# Designing an antibody Fv against ribosomal protein uL30

The target is large ribosomal subunit protein uL30: MWAVIRLRGNVNVRKEIKDTLEMLHLKRKFSCVLLPENDSYKGMLRKVKDYVTWGEVNEDILKKLFEKRGRIGRKRLSDNLDLIGVKSVDEVIKRFQNGEKLKDIGLRPFFGLTPPSKGFKKSIIRHYPKGELGYRGEKINELLERMI

The starting Fv, with each chain numbered sequentially: VH: QVQLTESGPGLVAPSQSLSITCTVSGFSSTLANDHWVRQPPGKGLEWLVVIYSGGGTEYNSALKSRLSISKDNSKSQVFLKMNSLQTDDTAMYYCARISYDFYWGQGTTLTVSS VL: DIELTQSPATLSVTPGDSVSLSCRASQSEDGPYHWYQQKSHESPRLLIKYTSELMSGIPSRFSGSGSGTDFTLSINSVETEDFGMYFCQQYFMSVWTFGGGTKLEIK

A model of the two together, with the target as the first chain:
């Protein structure tokens, strides 16, 4: 499962790239989405690679993301489990991992993150490992830890 | 403790097909990516294929026409199939699981001989 | 596709020598670079991830460096347990490429 974080804003973004970011629910800077690994999303990520960073999310970070940043409308998932009839955040994660879409579970299809604690370590206009953009493998989990 | 154990036929005749199973025990993660790597005797490592946690796949381009990978999450098993075996397919075959940590199996030997 | 060329193919040294193993990429690619050790009849062992991050339990005499297309594994004062094969690896979206390996052997 890829976690994808938008790192660059909307200034002078080509229409095709902007449309692809919107289809991914990456409308705002520091939005995060979770994508299954397939050829369609692979192609979309290549198209938007100059605006996002992504990698393979682990279970610990996935749990933190849902617990701290999961939303039902404007409300926190972890404080409002009754609104979607679930007993725990883990139940939501299991349904999502089984292929159910976040919107069909009752959640926002994206997560709003904060800027990373201590800032970015590298350029936000160059690709990993020289910069922050593009595919970073399991290092996505270290970045997410600082942004959740 | 995560352990990966490969099991396969050991010896196969040329032109036949290989089927190898990787069984993962100790810890199950639905977010792990699973790989196959082979090593001919006295030679280097050759990456063959990955299956992602979501079921997508990528293949070594030189071998893509002969390879397939699948998995059964309920049994914690990953399967490699290779068609049209030749003697130069003789190698140690490893499975590897990548999540947060990197796990390798001990390997299983395939010999392709008449 | 990226190709990784490791040099030398074989490196013969005396215990106590310091050595450097080279890994050169055919092009500058996004994605991490790792180093593996493989002793005779064993599975590969991850030594260094992300160019320079030493794995837990790996002796501090091992170090990694590099950028662009040129990467180096250094072993300060080789010990008898260090003899074996060394592979570099690059990966991008879980597609792996290995170098051909360097055999470190006793002189």
């Amino acid at each position: 499962m890829w976690a994808v974080i938008r790192l660059r804003g909307n200034v002078n973004v080509r229409k095709e790239i902007k449309d692809t970011l919107e289809m991914l629910h990456l409308k705002r800077k520091f939005s995060c989405v979770l994508l299954p690994e397939n050829d369609s999303y692979k192609g979309m990520l290549r198209k938007v690679k100059d605006y996002v960073t992504w990698g393979e999310v682990n279970e610990d970070i996935l749990k933190k993301l849902f617990e701290k940043r999961g939303r039902i409308g404007r409300k926190r998932l972890s404080d409002n489990l009754d609104l979607i009839g679930v007993k725990s955040v883990d139940e939501v994660i299991k349904r999502f991992q089984n292929g159910e879409k976040l919107k069909d579970i009752g959640l926002r299809p994206f997560f709003g993150l904060t800027p990373p604690s201590k800032g970015f370590k590298k350029s936000i206009i160059r690709h990993y490992p020289k910069g922050e953009l593009g595919y970073r493998g399991e290092k996505i989990n270290e970045l997410l830890e600082r942004m959740i | 403790q995560v352990q990966l154990t490969e099991s396969g036929p050991g010896l196969v005749a040329p032109s036949q097909s290989l089927s190898i199973t990787c069984t993962v025990s100790g810890f199950s993660s639905t977010l792990a990516n699973d790989h196959w790597v082979r090593q001919p005797p006295g030679k280097g490592l050759e990456w063959l294929v990955v299956i992602y946690s979501g079921g997508g796949t990528e293949y070594n381009s030189a071998l893509k026409s002969r390879l397939s990978i699948s998995k059964d999450n309920s049994k914690s098993q990953v399967f490699l199939k290779m068609n049209s075996l030749q003697t130069d397919d003789t190698a140690m075959y490893y499975c590897a699981r990548i999540s947060y940590d990197f796990y390798w199996g001990q390997g299983t030997t395939l010999t392709v001989s008449s | 596709d990226i190709e990784l060329t490791q040099s030398p193919a074989t490196l013969s040294v005396t215990p106590g020598d310091s050595v450097s193993l080279s890994c050169r990429a055919s092009q500058s690619e996004d994605g991490p670079y790792h180093w593996y050790q493989q002793k005779s009849h064993e599975s590969p062992r991850l030594l260094i991830k992300y160019t320079s991050e030493l794995m837990s339990g790996i002796p501090s005499r091992f170090s990694g460096s590099g950028s662009g297309t040129d990467f180096t594994l250094s072993i300060n004062s080789v010990e008898t347990e260090d003899f074996g094969m060394y592979f570099c690896q690059q990966y991008f979206m879980s597609v792996w490429t290995f170098g051909g390996g360097t055999k470190l052997e006793i002189k």

All structures and binding outcomes here are computed predictions, not laboratory measurements.

## Heavy Arg33 and the CDR-L3 loop

Trial 1 combines heavy Asn33→Arg/Tyr100→Gly with light Phe92→Tyr and is predicted to improve binding, making it the reference. Heavy Asn33 only grazes the target, whereas the longer, positive Arg lies against target Glu56 and forms a salt bridge with Glu138. Heavy position 100 makes little contact either way, and light Tyr92 rests on target Tyr135 as Phe did. The charge pair plausibly offsets the contacts that light Tyr50 loses, although no substitution is tested alone.

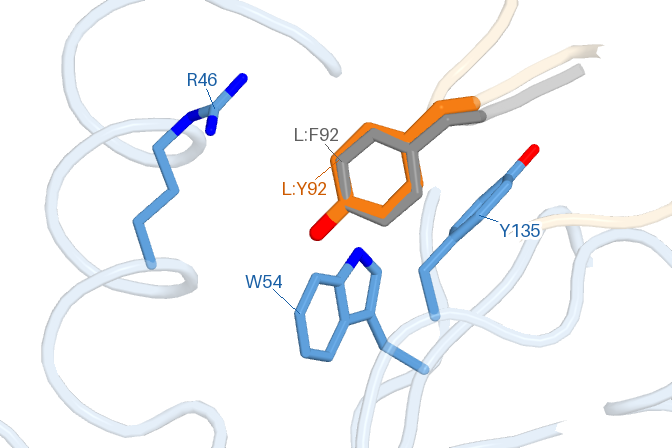
Light Phe92→Tyr near target Arg46, Trp54 and Tyr135, with the old side chain gray, the new one orange and target residues blue. Here and below, any dashes link polar atoms that lie close in one sampled model; the text follows the consensus of the predictions, so the two can differ.

In trial 2, heavy Gly56→Ile with light Ser94→Tyr is expected to reduce affinity sharply. Heavy Ile56 gains contact with target Glu37 and Asn38, while light Tyr94 trades the serine's hydrogen bond to target Glu56 for packing against Trp2 and Glu37. The added bulk may be poor compensation for that bond.

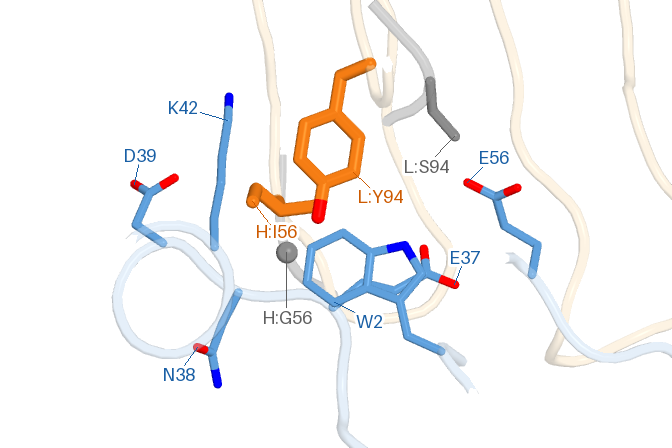
Light Ser94→Tyr and heavy Gly56→Ile with target Trp2, Glu37, Asn38 and Glu56.

Trial 3, light Asp30→Tyr/Met93→Lys, gives a much poorer predicted binder, with no reliable bound structure. In the reference, light Asp30 touches target His127, and Met93 nestles among target Trp2, Lys42, Trp54 and Tyr135. Lysine would bring a positive charge into this aromatic pocket beside Lys42, a likely problem, though Tyr30 may contribute.

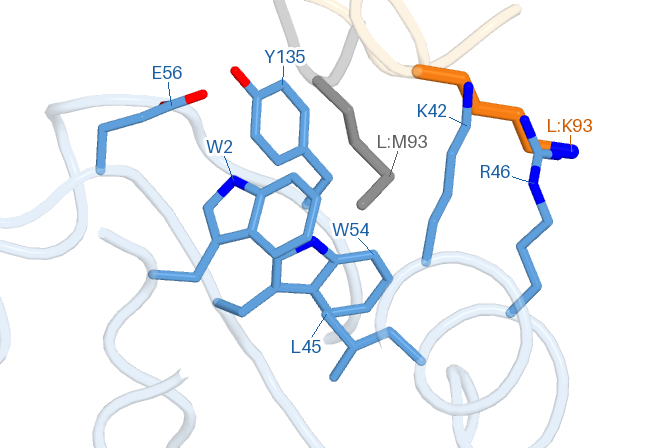
Light Met93→Lys, laid onto the earlier design's pose, with target Trp2, Lys42, Trp54 and Tyr135.

Light Pro32→Val/Tyr91→His, trial 4, is superior by the score and becomes the reference. Pro32 in CDR-L1 hardly reaches the target, but Val packs against the ring of target Tyr128. Light His91 keeps the contact with target Tyr135, and light Asp30 gains a hydrogen bond to target His127. A closer fit along these target loops may explain the gain.

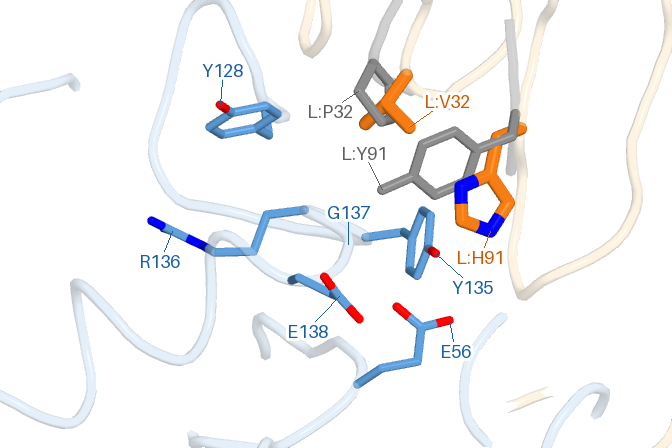
Light Tyr91→His and Pro32→Val with target Tyr128, Tyr135 and Arg136.

## CDR-H1, CDR-H2 and their polar partners

Trial 5 makes a single substitution, heavy Gly56→Asp, which is expected to enhance affinity and is carried forward. Glycine offers almost no contact, while Asp sits against target Asn38. Nearby, heavy Ser53 gains a hydrogen bond to target Glu37, and farther off light Asp30 pairs with target Lys49. These gains apparently outweigh placing a negative charge near target Asp39.

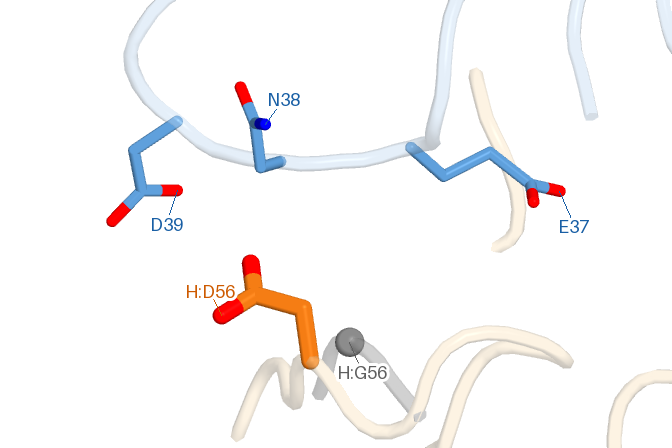
Heavy Gly56→Asp with target Glu37, Asn38 and Asp39.

With heavy Ser29→His/Ile98→Val in trial 6, predicted binding is essentially unchanged, so the reference stands. His29 gives up the serine's hydrogen bond to target Glu59, suggesting that this bond is dispensable. Heavy position 98 only skims target Glu138 with either side chain.

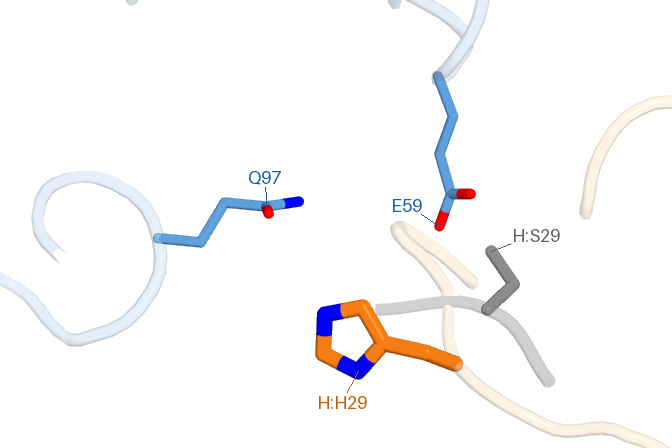
Heavy Ser29→His with target Glu59 and Gln97.

Trial 7 pairs heavy Ser53→Phe with light Tyr50→Leu/Tyr92→Pro and is predicted to impair binding severely. Heavy Phe53 covers target Met1, Pro36 and Glu37 but cannot keep the hydrogen bond to Glu37. Light Leu50 likewise loses the tyrosine's bond to the target Glu138 backbone, and light Pro92 leaves target Tyr135. Heavy Ser29 and Thr30 lose their hydrogen bonds too, so the damage is too widespread to assign to one substitution.

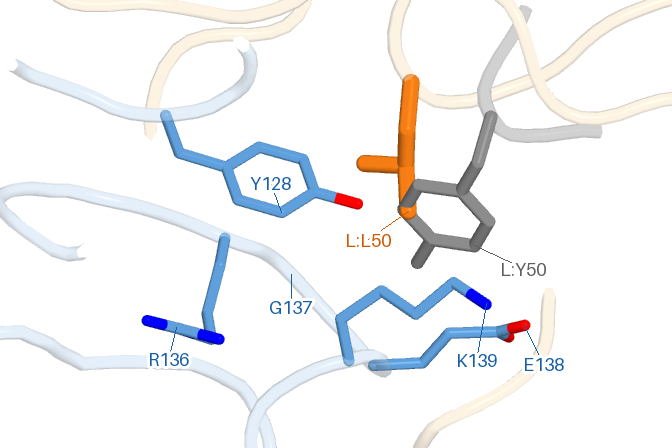
Light Tyr50→Leu with target Gly137, Glu138 and Lys139.

Heavy Tyr52→Lys, in trial 8, is about level by the score and is not kept. Lysine still lies along target Glu37 and adds a hydrogen bond to its backbone, while neighboring heavy Ser53 loses its own bond to that residue. The exchange seems even, and it indicates that position 52 need not be aromatic.

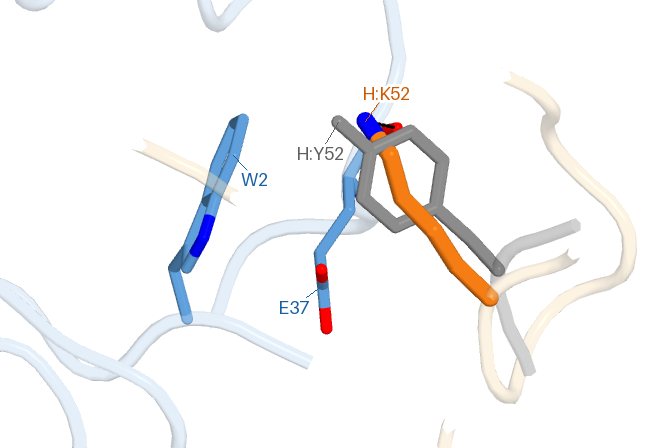
Heavy Tyr52→Lys with target Trp2 and Glu37.

Trial 9 tests heavy Ser29→His/Ile98→Val/Asp101→Glu, with no clear change in expected affinity, and the reference stays. This time His29 both touches and hydrogen-bonds to target Glu59. Heavy Val98 remains peripheral, and neither acid at heavy 101 engages the target consistently, which fits the small effect.

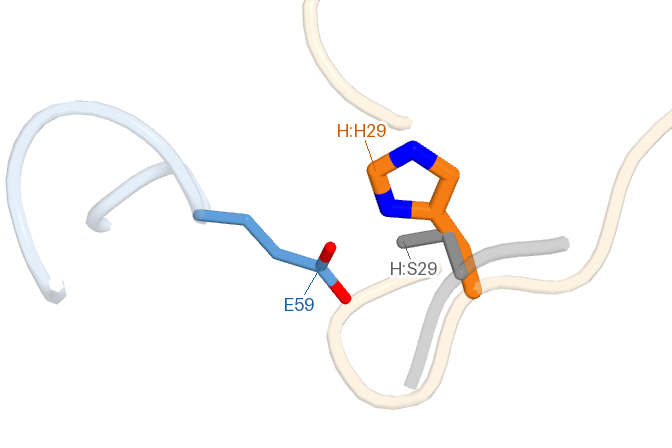
Heavy Ser29→His beside target Glu59.

Trial 10, heavy Tyr52→Phe with light Asp30→Val, is far inferior by the score. Heavy Phe52 retains the packing on target Glu37 but lacks a polar tip. Light Val30 gives up the salt bridge to target Lys49 and finds no replacement. Both positions become more hydrophobic beside charged residues, but the contacts do not fully explain so large a drop.

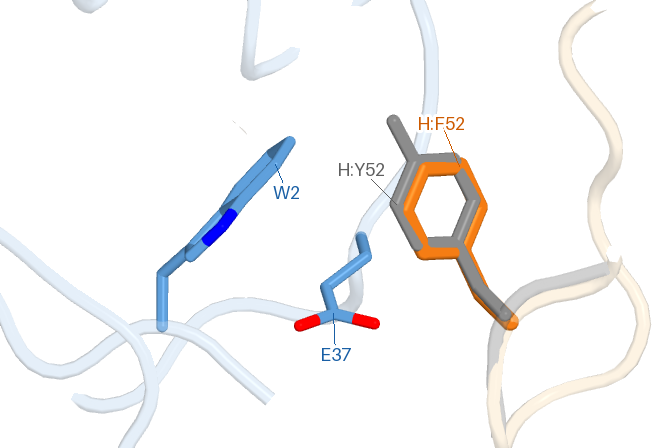
Heavy Tyr52→Phe with target Trp2 and Glu37.

## Around target Glu59, Tyr135 and Glu138

In trial 11, heavy Thr30→Ser with light Tyr50→Phe/Tyr92→Glu yields a much poorer predicted binder. Heavy Ser30 loses the hydrogen bonds to target Glu59 and Gln97. Light Phe50 still packs on target Glu138 and Lys139, but without a hydroxyl it loses the bond to the Glu138 backbone. Heavy Arg33 and Gly100 also release Glu138. Light Glu92 exchanges target Tyr135 for a salt bridge with Arg46, which apparently cannot cover these losses.

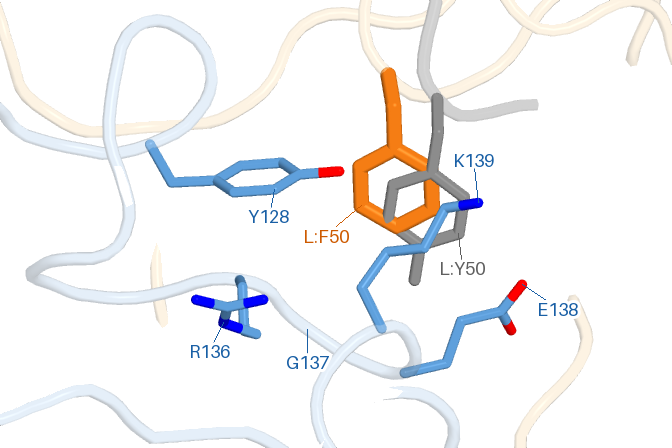
Light Tyr50→Phe with target Gly137, Glu138 and Lys139.

Light His91→Tyr/Met93→Leu, trial 12, is expected to reduce affinity greatly, and no dependable pose emerges. In the reference, light His91 hydrogen-bonds to target Tyr135 and Met93 fills the aromatic pocket. Earlier designs accommodate Tyr91, so suspicion falls on Leu93, whose branched shape may fit worse than flexible methionine. The two effects are not separated, however.

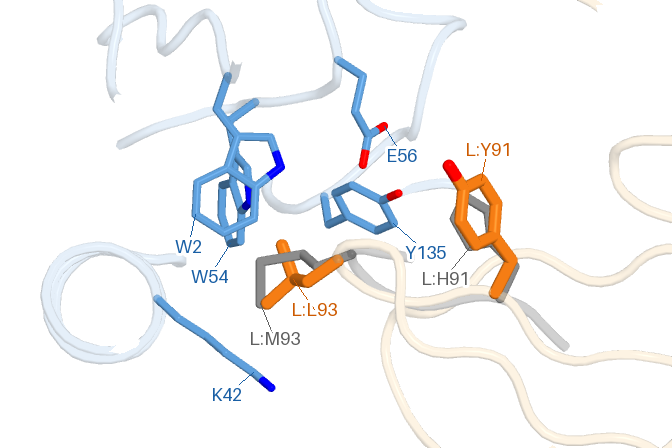
Light Met93→Leu and His91→Tyr with target Trp2, Lys42, Trp54 and Tyr135.

Trial 13 introduces heavy Leu31→His/Asp56→Gln and is predicted to impair binding substantially. Leu31 rests on target Asn58 and Glu59. His31 instead hydrogen-bonds to Glu59 and Gln97, while heavy Ser29 and Thr30 lose their bonds to those same residues, so it may simply displace its neighbors. Heavy Gln56 also loses most of the aspartate's contact with target Asn38.

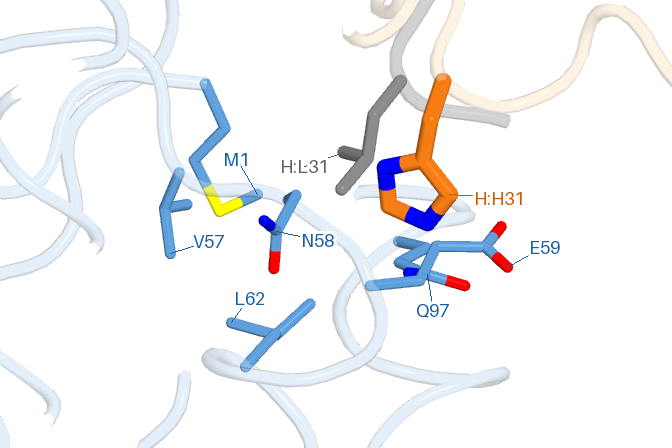
Heavy Leu31→His with target Asn58, Glu59 and Gln97.

Trial 14, light Asp30→Gly/His91→Glu, produces a better predicted binder and takes over as the reference. Gly30 drops the salt bridge to target Lys49, and Glu91 loses the hydrogen bond and most of the packing on target Tyr135. Light Tyr50 gains contact with target Gly137, but the contacts do not explain the improvement. The result does suggest that losing the Lys49 bridge is not enough to account for trial 10.

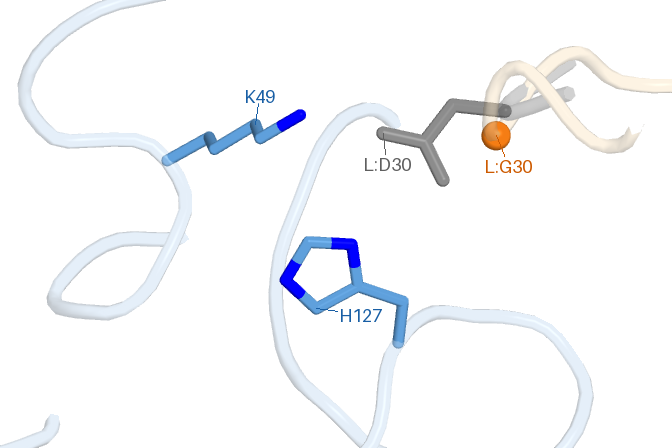
Light Asp30→Gly with target Lys49 and His127.

For heavy Ser29→Arg/Gly100→Asp in trial 15, predicted binding is much the same, and neither substitution is kept. Arg29 replaces a hydrogen bond with salt bridges to target Glu59 and Asp60. Asp100 loses the glycine's backbone bond to target Glu138, perhaps through charge repulsion, and light Lys49 replaces heavy Arg33 as that glutamate's partner. Gains and losses may cancel.

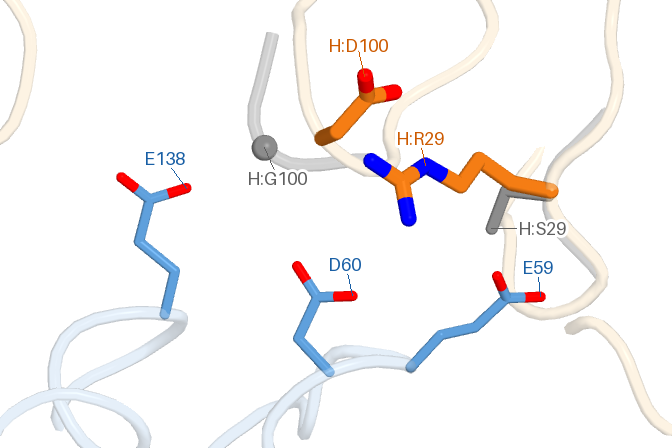
Heavy Ser29→Arg and Gly100→Asp with target Glu59, Asp60 and Glu138.

Trial 16 combines heavy Ser53→Leu with light Val32→Ala/Tyr50→Arg and is markedly inferior by the score, with no trustworthy docking. Heavy Ser53 has little contact to lose, but light Val32 packs on target Tyr128, Tyr135 and Arg136, and light Tyr50 spans target Gly137 to Lys139. Alanine would probably leave a gap, and arginine would put a like charge near Lys139.

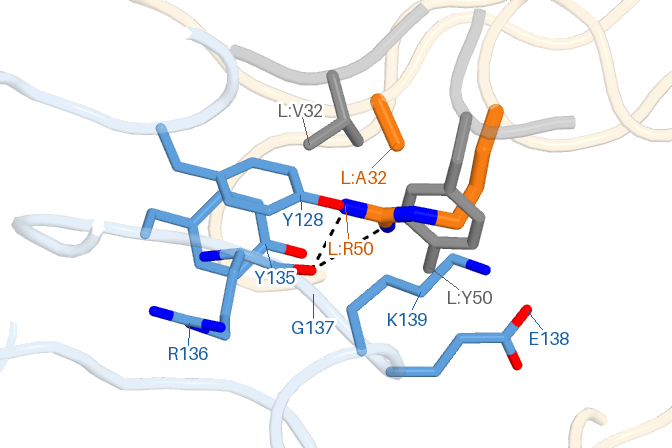
Light Tyr50→Arg and Val32→Ala with target Tyr128, Tyr135, Arg136, Glu138 and Lys139.

In trial 17, heavy Leu31→Arg with light Tyr50→Val is expected to reduce affinity steeply. Heavy Arg31 reaches target Met1, bonds to the Val57 backbone and pairs with Glu59, yet heavy Ser29 and Thr30 again lose their hydrogen bonds. Light Val50 keeps only the contact with target Lys139. The new charge pairs seem unable to replace what is lost at the two sites.

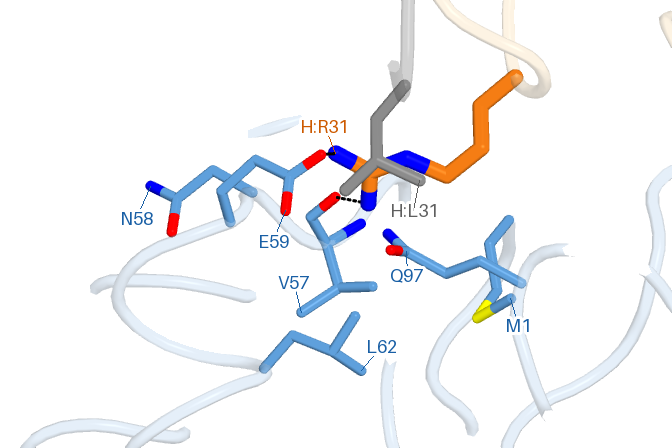
Heavy Leu31→Arg with target Met1, Val57 and Glu59.

## The resulting complex

The best design comes from trial 14 and carries heavy Asn33→Arg/Gly56→Asp/Tyr100→Gly and light Asp30→Gly/Pro32→Val/Tyr91→Glu/Phe92→Tyr. It is a far better predicted binder than the starting Fv, and its interface is modelled with confidence.

Its sequence is: VH: QVQLTESGPGLVAPSQSLSITCTVSGFSSTLARDHWVRQPPGKGLEWLVVIYSGGDTEYNSALKSRLSISKDNSKSQVFLKMNSLQTDDTAMYYCARISGDFYWGQGTTLTVSS VL: DIELTQSPATLSVTPGDSVSLSCRASQSEGGVYHWYQQKSHESPRLLIKYTSELMSGIPSRFSGSGSGTDFTLSINSVETEDFGMYFCQQEYMSVWTFGGGTKLEIK

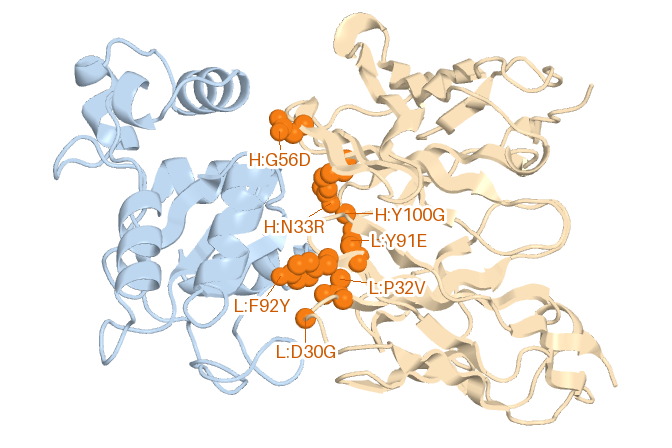
The whole final complex, with the target pale blue, the binder pale orange and side chains that differ from the start as orange spheres.

## What the predictions favor against uL30

At the target's aromatic patch, the predictions favor a flexible, nonpolar Met at light 93, set among Trp2, Trp54 and Tyr135. Light Tyr92 and Val32 add packing on Tyr135, with Val32 also reaching Tyr128. Light Tyr50 supplies both a ring against target Gly137 to Lys139 and a hydroxyl for the Glu138 backbone. Every variant replacing Met93 or Tyr50 fares much worse, though each carries other substitutions too.

The target's acidic residues favor well-placed polar partners: heavy Arg33 and the Gly100 backbone for Glu138, light Ser94 for Glu56, and heavy Thr30 for Glu59 and nearby Gln97, with Leu31 packed alongside. Heavy Glu58 and light Glu53 pair with target Lys42 and Lys139 throughout the start-to-finish comparison, but are never varied. Heavy Asp56, against target Asn38, is the only gain traced to a single substitution.

There is room for variation at heavy 29, 98 and 101, and heavy 52 accepts Lys as well as Tyr. Light 30 and 91 do well as Gly and Glu despite making little contact. The predictions argue against trading hydrogen-bonding side chains for hydrophobic bulk, and against adding polar contacts at heavy 31 at the expense of its neighbors.